The target was a DUF4259 domain-containing protein from Streptomycetaceae, or possibly one domain of it. The site was a largely acidic surface, formed by the N-terminal segment, nearby loops and several helical stretches.

Target sequence: MGTWDIGPFDNDTAADFAHTLDETAEDEREVLVRATLARAVRALDHLEGPEGDEAVAAAALVAAQCPGGEPVCDVYGPEETLPVFAAGLRPLAVEALDRVVSEASELAELWDETPDGPAWRAVIGRLRDVLDPPVPPQEDILFETVVASGRFRD

Starting design, a 64-residue minibinder: MTPEELLKRSVLRQFAAYKKRQRKRYKKKPGKNKFSLEEILERGAAFKARYYQLKLRRLRAALA

The predicted pose of the binder on its target:
């Protein structure tokens, strides 16, 4: 497994996954992405590094279709068109990313022993936030409710 | 051959394959890479060395 930076496609496993997607029929690409995410989620006692790398790559492809999602790296990412993924892939991708950064994850253990570990975890966190955006602050909602209800004091 | 010697050989083979793949990949998309080829190889070596140390520690703990 060769790796040169913290990005989702900055490793040989992710680049090979992108190549596999390019060779897969367009109507089967979502099935491959789903299977890759599900494999990481279902890892029982230990998640091997390559399975983690593929899961992060797959999650980045899903995140790229979300509001606020960044385009995937065009140097190492897939070159062919991807279908619009089913909405159900978003929560699956979140579960996969949570598995990747959990205990008994070889990929997380490797990154945590590098100076770039915090930066790598920040990349994962940004993907997660795109896939599952935080709820807006309650005071903003309360303010709008008061104004809209006409209970604004004279 | 000892388990440690087998591990070292495996890691060296992985890195040799990595270098070969990166040279081929770099030729396909010249000028699009964030890093020079030399930087990509240096970064890959650093990460592979950490991988080796992790696997070595696990191997030693299992044999202790």
């Amino acid at each position: 497994m060769g790796t040169w930076d913290i990005g989702p496609f900055d490793n040989d496993t992710a680049a090979d996954f992108a190549h596999t997607l390019d060779e897969t029929a367009e109507d089967e690409r979502e099935v491959l992405v789903r299977a890759t995410l599900a494999r990481a989620v279902r890892a029982l006692d230990h998640l091997e590094g390559p399975e983690g790398d593929e899961a992060v790559a797959a999650a980045a492809l899903v995140a790229a279709q979300c509001p606020g999602g960044e385009p995937v790296c065009d140097v190492y990412g897939p070159e062919e068109t991807l279908p619009v993924f089913a909405a159900g892939l978003r929560p699956l991708a979140v579960e996969a990313l949570d598995r990747v950064v959990s205990e008994a994850s070889e990929l997380a253990e490797l990154w945590d022993e590098t100076p770039d570990g915090p930066a790598w975890r920040a990349v994962i966190g940004r993907l997660r936030d795109v896939l599952d955006p935080p709820v807006p602050p309650q005071e903003d909602i309360l303010f709008e409710t008061v104004v809209a209800s006409g209970r604004f004091r004279d | 051959m000892t388990p440690e010697e087998l591990l070292k050989r495996s890691v060296l083979r992985q890195f040799a394959a990595y270098k070969k793949r990166q040279r081929k990949r770099y030729k396909k998309k010249p000028g699009k890479n964030k890093f020079s080829l030399e930087e990509i190889l240096e970064r890959g070596a650093a990460f592979k060395a950490r991988y080796y140390q992790l696997k070595l520690r696990r191997l030693r703990a299992a044999l202790a």

The binder's first helix lay by the target's Trp4, Asp12 and Asp16, its loop reached Val75, Tyr76 and Glu79, and its second helix ran from the target's N-terminus across Glu106 to Thr114. All structures and binding effects here were model predictions, and experiments might show otherwise.

The first trial was K48M, in the binder's second helix, where lysine hydrogen-bonded to the backbone of the target's Met1. One would expect this variant to bind more tightly than the starting design, and it became the running best. Methionine rested against Met1, which the binder's Phe47 now also reached. A nonpolar chain probably suited this greasy neighbour better than a charge did.

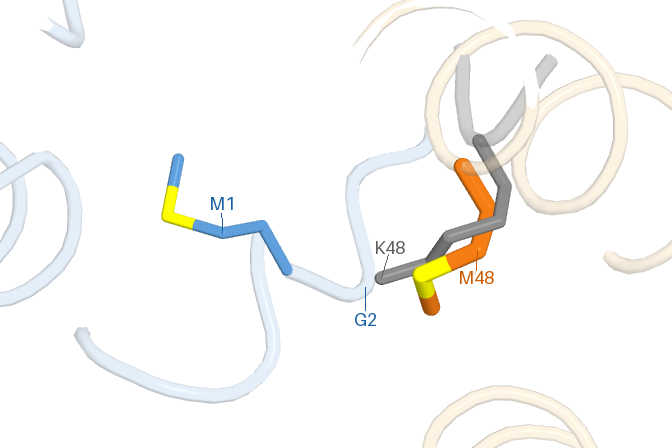
K48M beside the target's Met1 and Gly2, with the old side chain gray, the new one orange and target residues blue. The close-ups each come from a single predicted structure, whose polar contacts are dashed; the text goes by what most predictions agree on, which may be fewer bonds.

Next, R57N replaced a second-helix arginine that formed a salt bridge with the target's Glu113. The prediction was essentially no change in binding, so arginine stayed. Asparagine made no steady contact with the target, which suggested that the bridge had contributed little.

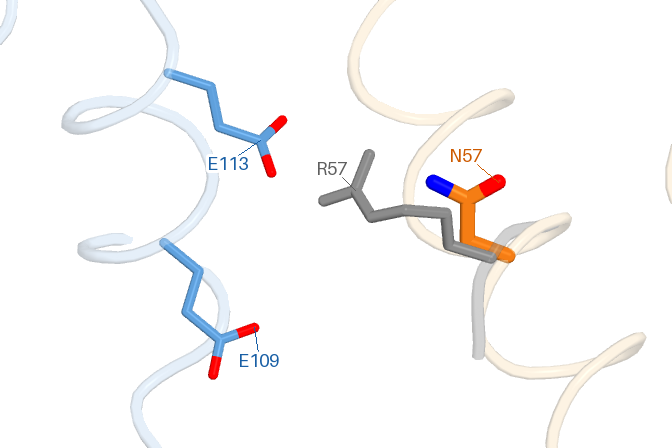
R57N with the target's Glu109 and Glu113.

M48I/Y51F altered second-helix residues that both touched the target's Met1, the tyrosine also reaching Leu110. Its predicted effect on binding was next to nothing, and it was not kept. Isoleucine added contact with the target's Gly2 and phenylalanine with Glu106, while the binder's Arg43 lost its bridge to Asp5. The patch appeared to tolerate these similar, nonpolar replacements.

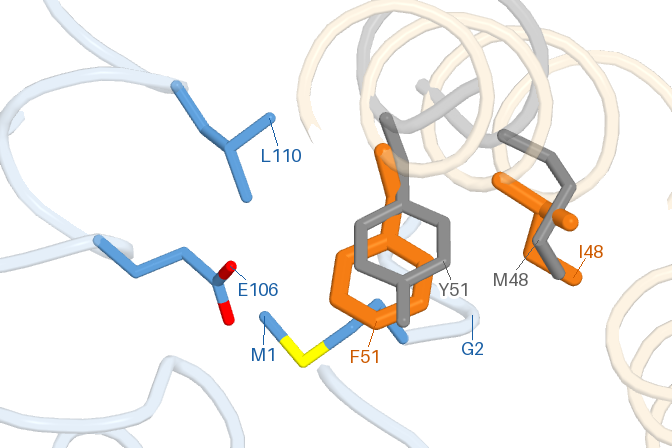
M48I/Y51F with the target's Met1, Gly2, Glu106 and Leu110.

R58K shortened a second-helix residue that paired with the target's Glu106 and Glu109. One would expect the variant to bind about as tightly as the running best, which stood. Lysine held only Glu109, but keeping a positive charge there was apparently enough.

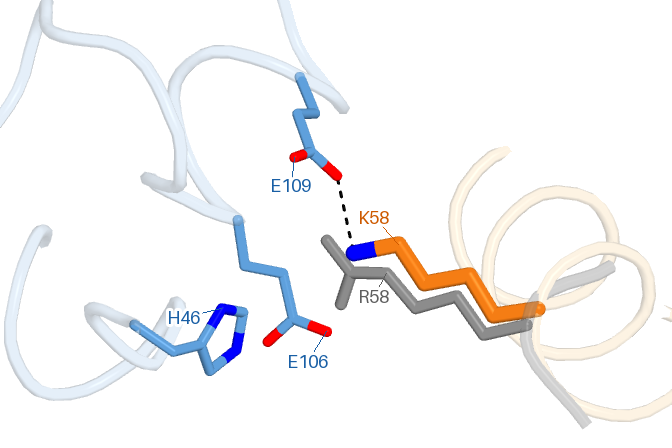
R58K with the target's His46, Glu106 and Glu109.

In the binder's loop, K29R replaced a lysine that hydrogen-bonded to the backbone of the target's Asp74 and Val75, leaned on Val75 and paired with Glu79. Predicted binding hardly changed, and lysine was retained. Arginine lost the backbone bonds but preserved the Val75 contact and the salt bridge, which may have sufficed in this design.

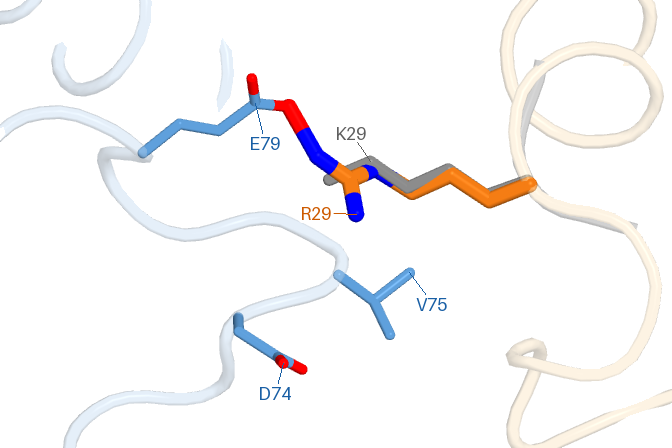
K29R with the target's Asp74, Val75 and Glu79.

Y18Q/F47W changed both helices. The binder's Tyr18 had lain against the target's Gly2, Trp4 and Asp12, and its Phe47 against Met1, Thr3, Leu110 and Trp111. The pair improved predicted binding and became the running best. Glutamine hydrogen-bonded to the target's Gly2 backbone and still touched Asp12. Tryptophan bonded to the Met1 backbone while contacting Gly2, Thr3, Leu110 and Trp111. Both could plausibly help anchor the target's N-terminus, but neither was tested alone.

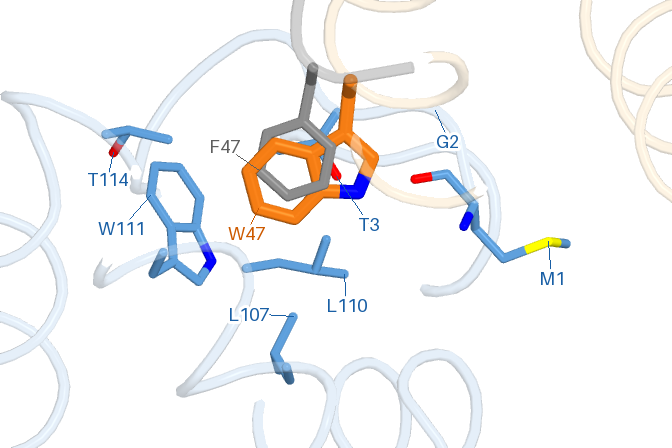
F47W with the target's Met1, Gly2, Thr3, Leu110 and Trp111.

Y26W/F35L replaced a first-helix tyrosine that only grazed the target's Tyr76 and a loop phenylalanine that rested on Asp5. One would expect weaker binding than with the running best, and the pair was dropped. Tryptophan still made scant contact, leucine lay against the target's Trp4 instead, and the binder's Lys34 lost its bridge to Asp5. Loosening around Asp5 may have been the cost.

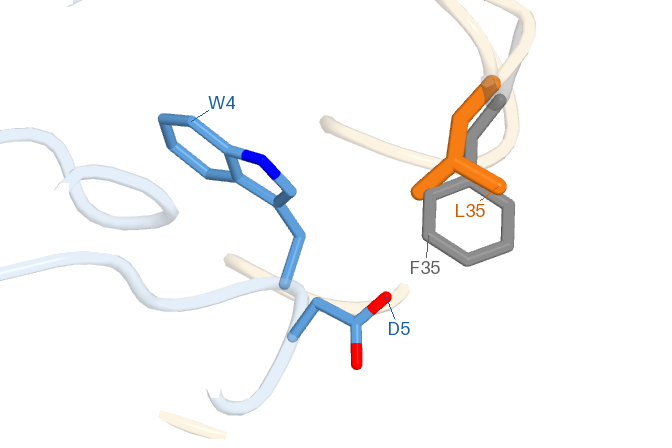
F35L with the target's Trp4 and Asp5.

R21Y/K29Y exchanged a first-helix arginine paired with the target's Asp16 and the loop lysine paired with Glu79. The result was a worse predicted binder, also set aside. The binder's Tyr21 touched the target's Ala15, and its Tyr29 touched Val75 and hydrogen-bonded to Glu79. Its Arg25 also lost bridges to Asp12 and Asp16. Neutral rings were probably poor substitutes for positive charges on this acidic surface.

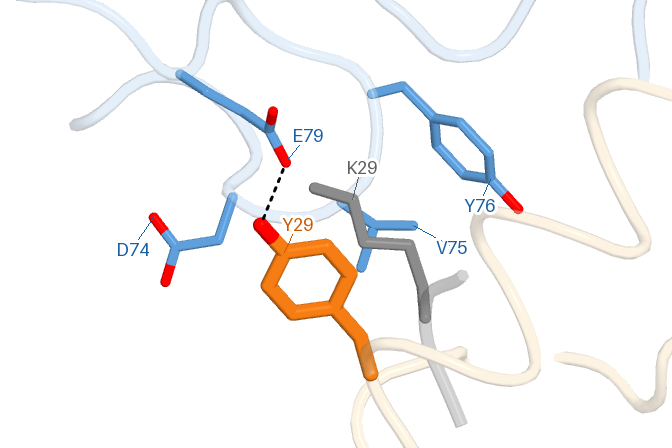
K29Y with the target's Asp74, Val75, Tyr76 and Glu79.

Y51K/R58K returned to the second helix, where tyrosine covered the target's Glu106 and Leu110, and arginine engaged His46, Glu106 and Glu109. The substitutions reduced predicted binding and were not kept. The binder's Lys51 retained only Leu110, and its Lys58 only Glu109. Since R58K alone had been neutral, the lost ring was the likelier cause, although that earlier trial used a different running best.

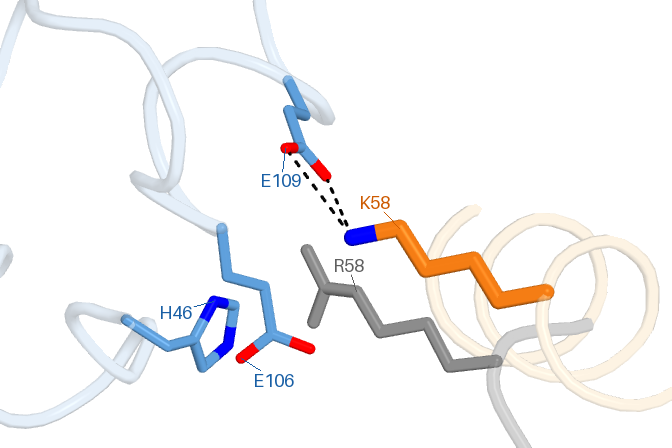
R58K with the target's His46, Glu106 and Glu109.

L54F enlarged a second-helix residue seated against the target's Glu109 and Leu110. One would expect this variant to bind more weakly, so leucine stayed. Phenylalanine touched more of the target, adding Glu106 and Glu113, but a bulky nonpolar ring may have crowded these carboxylates or screened them from water.

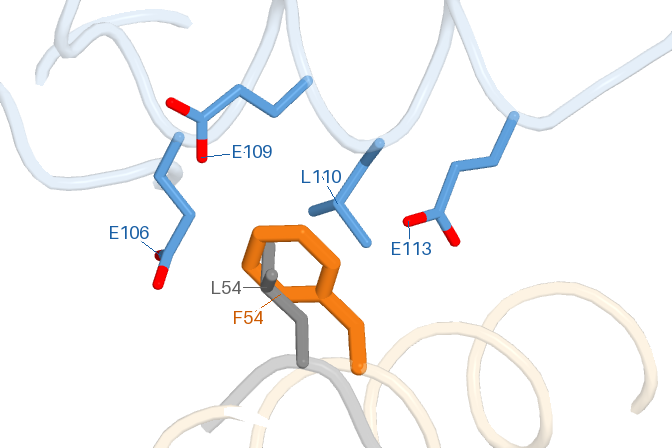
L54F with the target's Glu106, Glu109, Leu110 and Glu113.

I40T/R50Q changed second-helix residues lying against the target's Trp4 and Thr114, respectively. This gave a poorer binder in the model and was discarded. Threonine still touched Trp4, while glutamine moved to Leu110 and hydrogen-bonded to its backbone. Either thinner nonpolar cover for Trp4 or the lost charge could have been responsible.

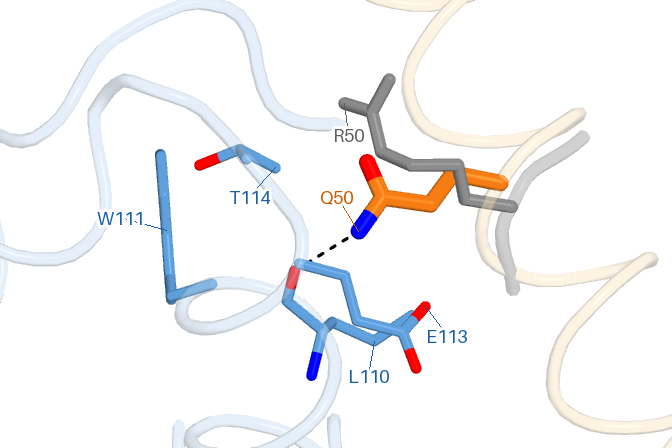
R50Q with the target's Leu110, Trp111, Glu113 and Thr114.

W47N/M48L replaced the binder's tryptophan, which spanned the target's N-terminus, Leu110 and Trp111, and the adjacent methionine, which touched Met1 and Gly2. Predicted binding fell sharply, and the running best stood. Asparagine reached only the target's Thr3, with a hydrogen bond, and leucine only Met1. Removing the large ring probably did most of the damage, given that isoleucine had been tolerated at 48, but the effects were not separated.

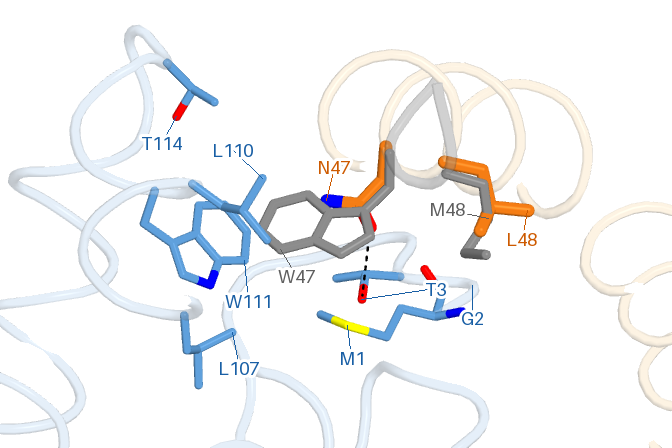
W47N/M48L with the target's Met1, Gly2, Thr3, Leu110 and Trp111.

In the first helix, Q22K replaced a glutamine that touched the target's Trp4 and hydrogen-bonded to Tyr76. One would expect looser binding than with the running best, and it was not adopted. Lysine touched both rings and paired with Asp12, but the binder's Arg25 lost its bridges to Asp12 and Asp16. The new charge seemed to compete with an existing one.

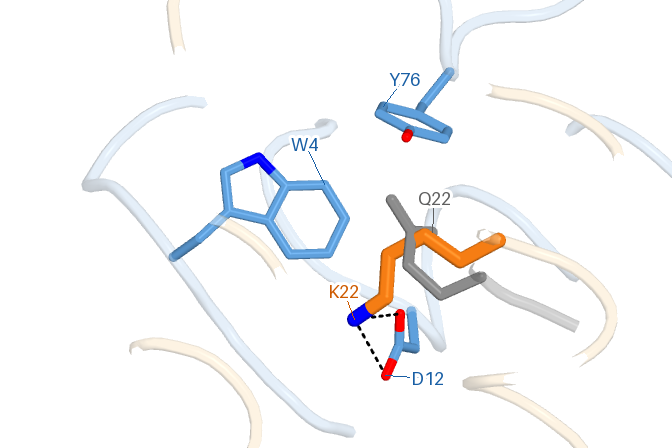
Q22K with the target's Trp4, Asp12 and Tyr76.

Q22M replaced the same glutamine between the target's Trp4 and Tyr76. The prediction was a better binder, which became the running best. Methionine gave up the hydrogen bond and nestled against both rings. A flexible, uncharged chain likely suited these aromatics while leaving the binder's Arg25 undisturbed.

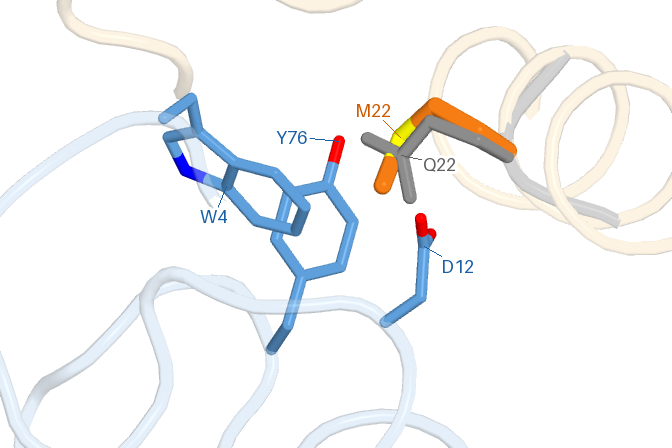
Q22M with the target's Trp4, Asp12 and Tyr76.

R50I replaced the second-helix arginine lying against the target's Thr114. It reduced predicted binding, so arginine remained. Isoleucine touched Glu113 instead, and the binder's Tyr51 and Lys55 lost close contact with Glu106. As glutamine at 50 had also left Thr114, arginine's reach or charge probably mattered here.

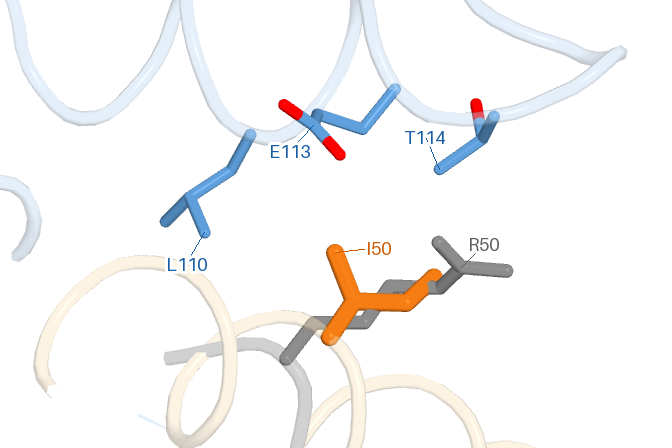
R50I with the target's Leu110, Glu113 and Thr114.

K29R was then tried on the current running best, whose loop lysine held the target's Val75 and Glu79. This time one would expect weaker binding, and lysine stayed. Arginine kept the Val75 contact, backbone hydrogen bond and salt bridge, and also lay against Glu79, so the contacts did not explain the decline.

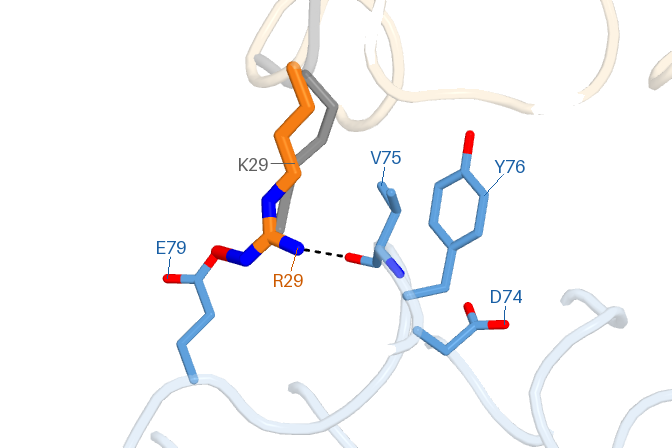
K29R with the target's Asp74, Val75, Tyr76 and Glu79.

N33P replaced a loop asparagine that touched and hydrogen-bonded to the target's Tyr76. It made a worse predicted binder and was dropped. Proline only brushed the target's Val75, and the binder's Lys32 lost contact with that residue. Proline could not supply the hydrogen bond, and its rigid backbone may have reshaped the loop.

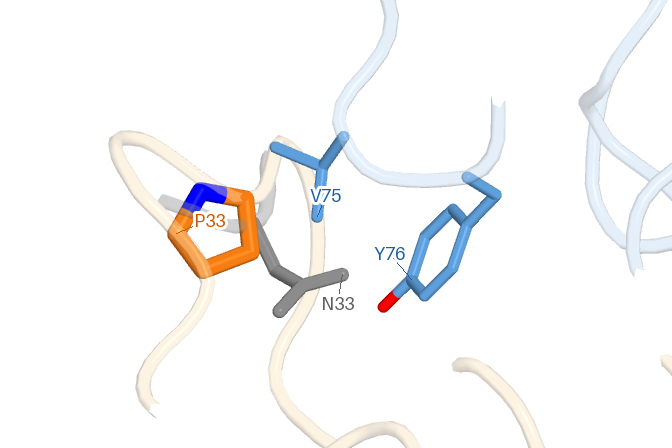
N33P with the target's Val75 and Tyr76.

The best design overall carried Y18Q/Q22M/F47W/K48M. It was predicted to bind far better than the start, with a confidently modelled interface.

Final design: MTPEELLKRSVLRQFAAQKKRMRKRYKKKPGKNKFSLEEILERGAAWMARYYQLKLRRLRAALA

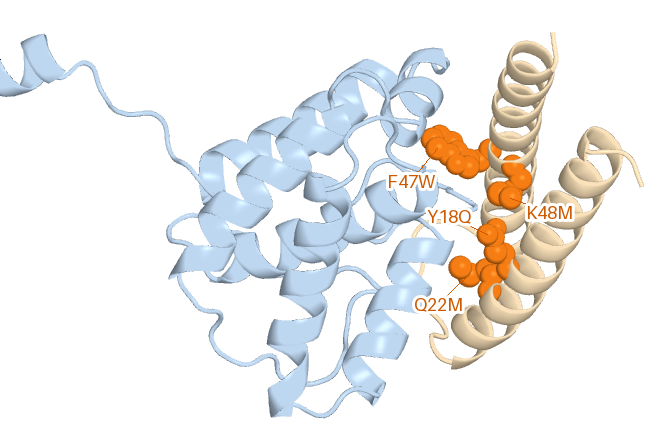
The final complex, with the target pale blue, the binder pale orange and side chains that differ from the start as orange spheres.

The predictions favored a nonpolar centre on the binder: a large aromatic at 47 between the target's N-terminus and Leu110 and Trp111, methionine at 48 against Met1, and methionine at 22 against Trp4 and Tyr76. Tryptophan at 47 was favored together with glutamine at 18, both bonding to the target's N-terminal backbone. An aromatic at 51, leucine at 54 and asparagine at 33 also appeared worth keeping.

Around that centre, they favored positive side chains facing the target's acids: Arg21 and Arg25 toward Asp12 and Asp16, Lys29 toward Glu79, and Arg58 toward Glu106 and Glu109, along with Arg50 by Thr114. The charge at 57 seemed dispensable. They argued against lysine at 22, extra bulk at 54, shorter neutral residues at 50, proline at 33 and, most strongly though only in a paired substitution, a small polar residue at 47. Added contacts alone were no guarantee of better predicted binding.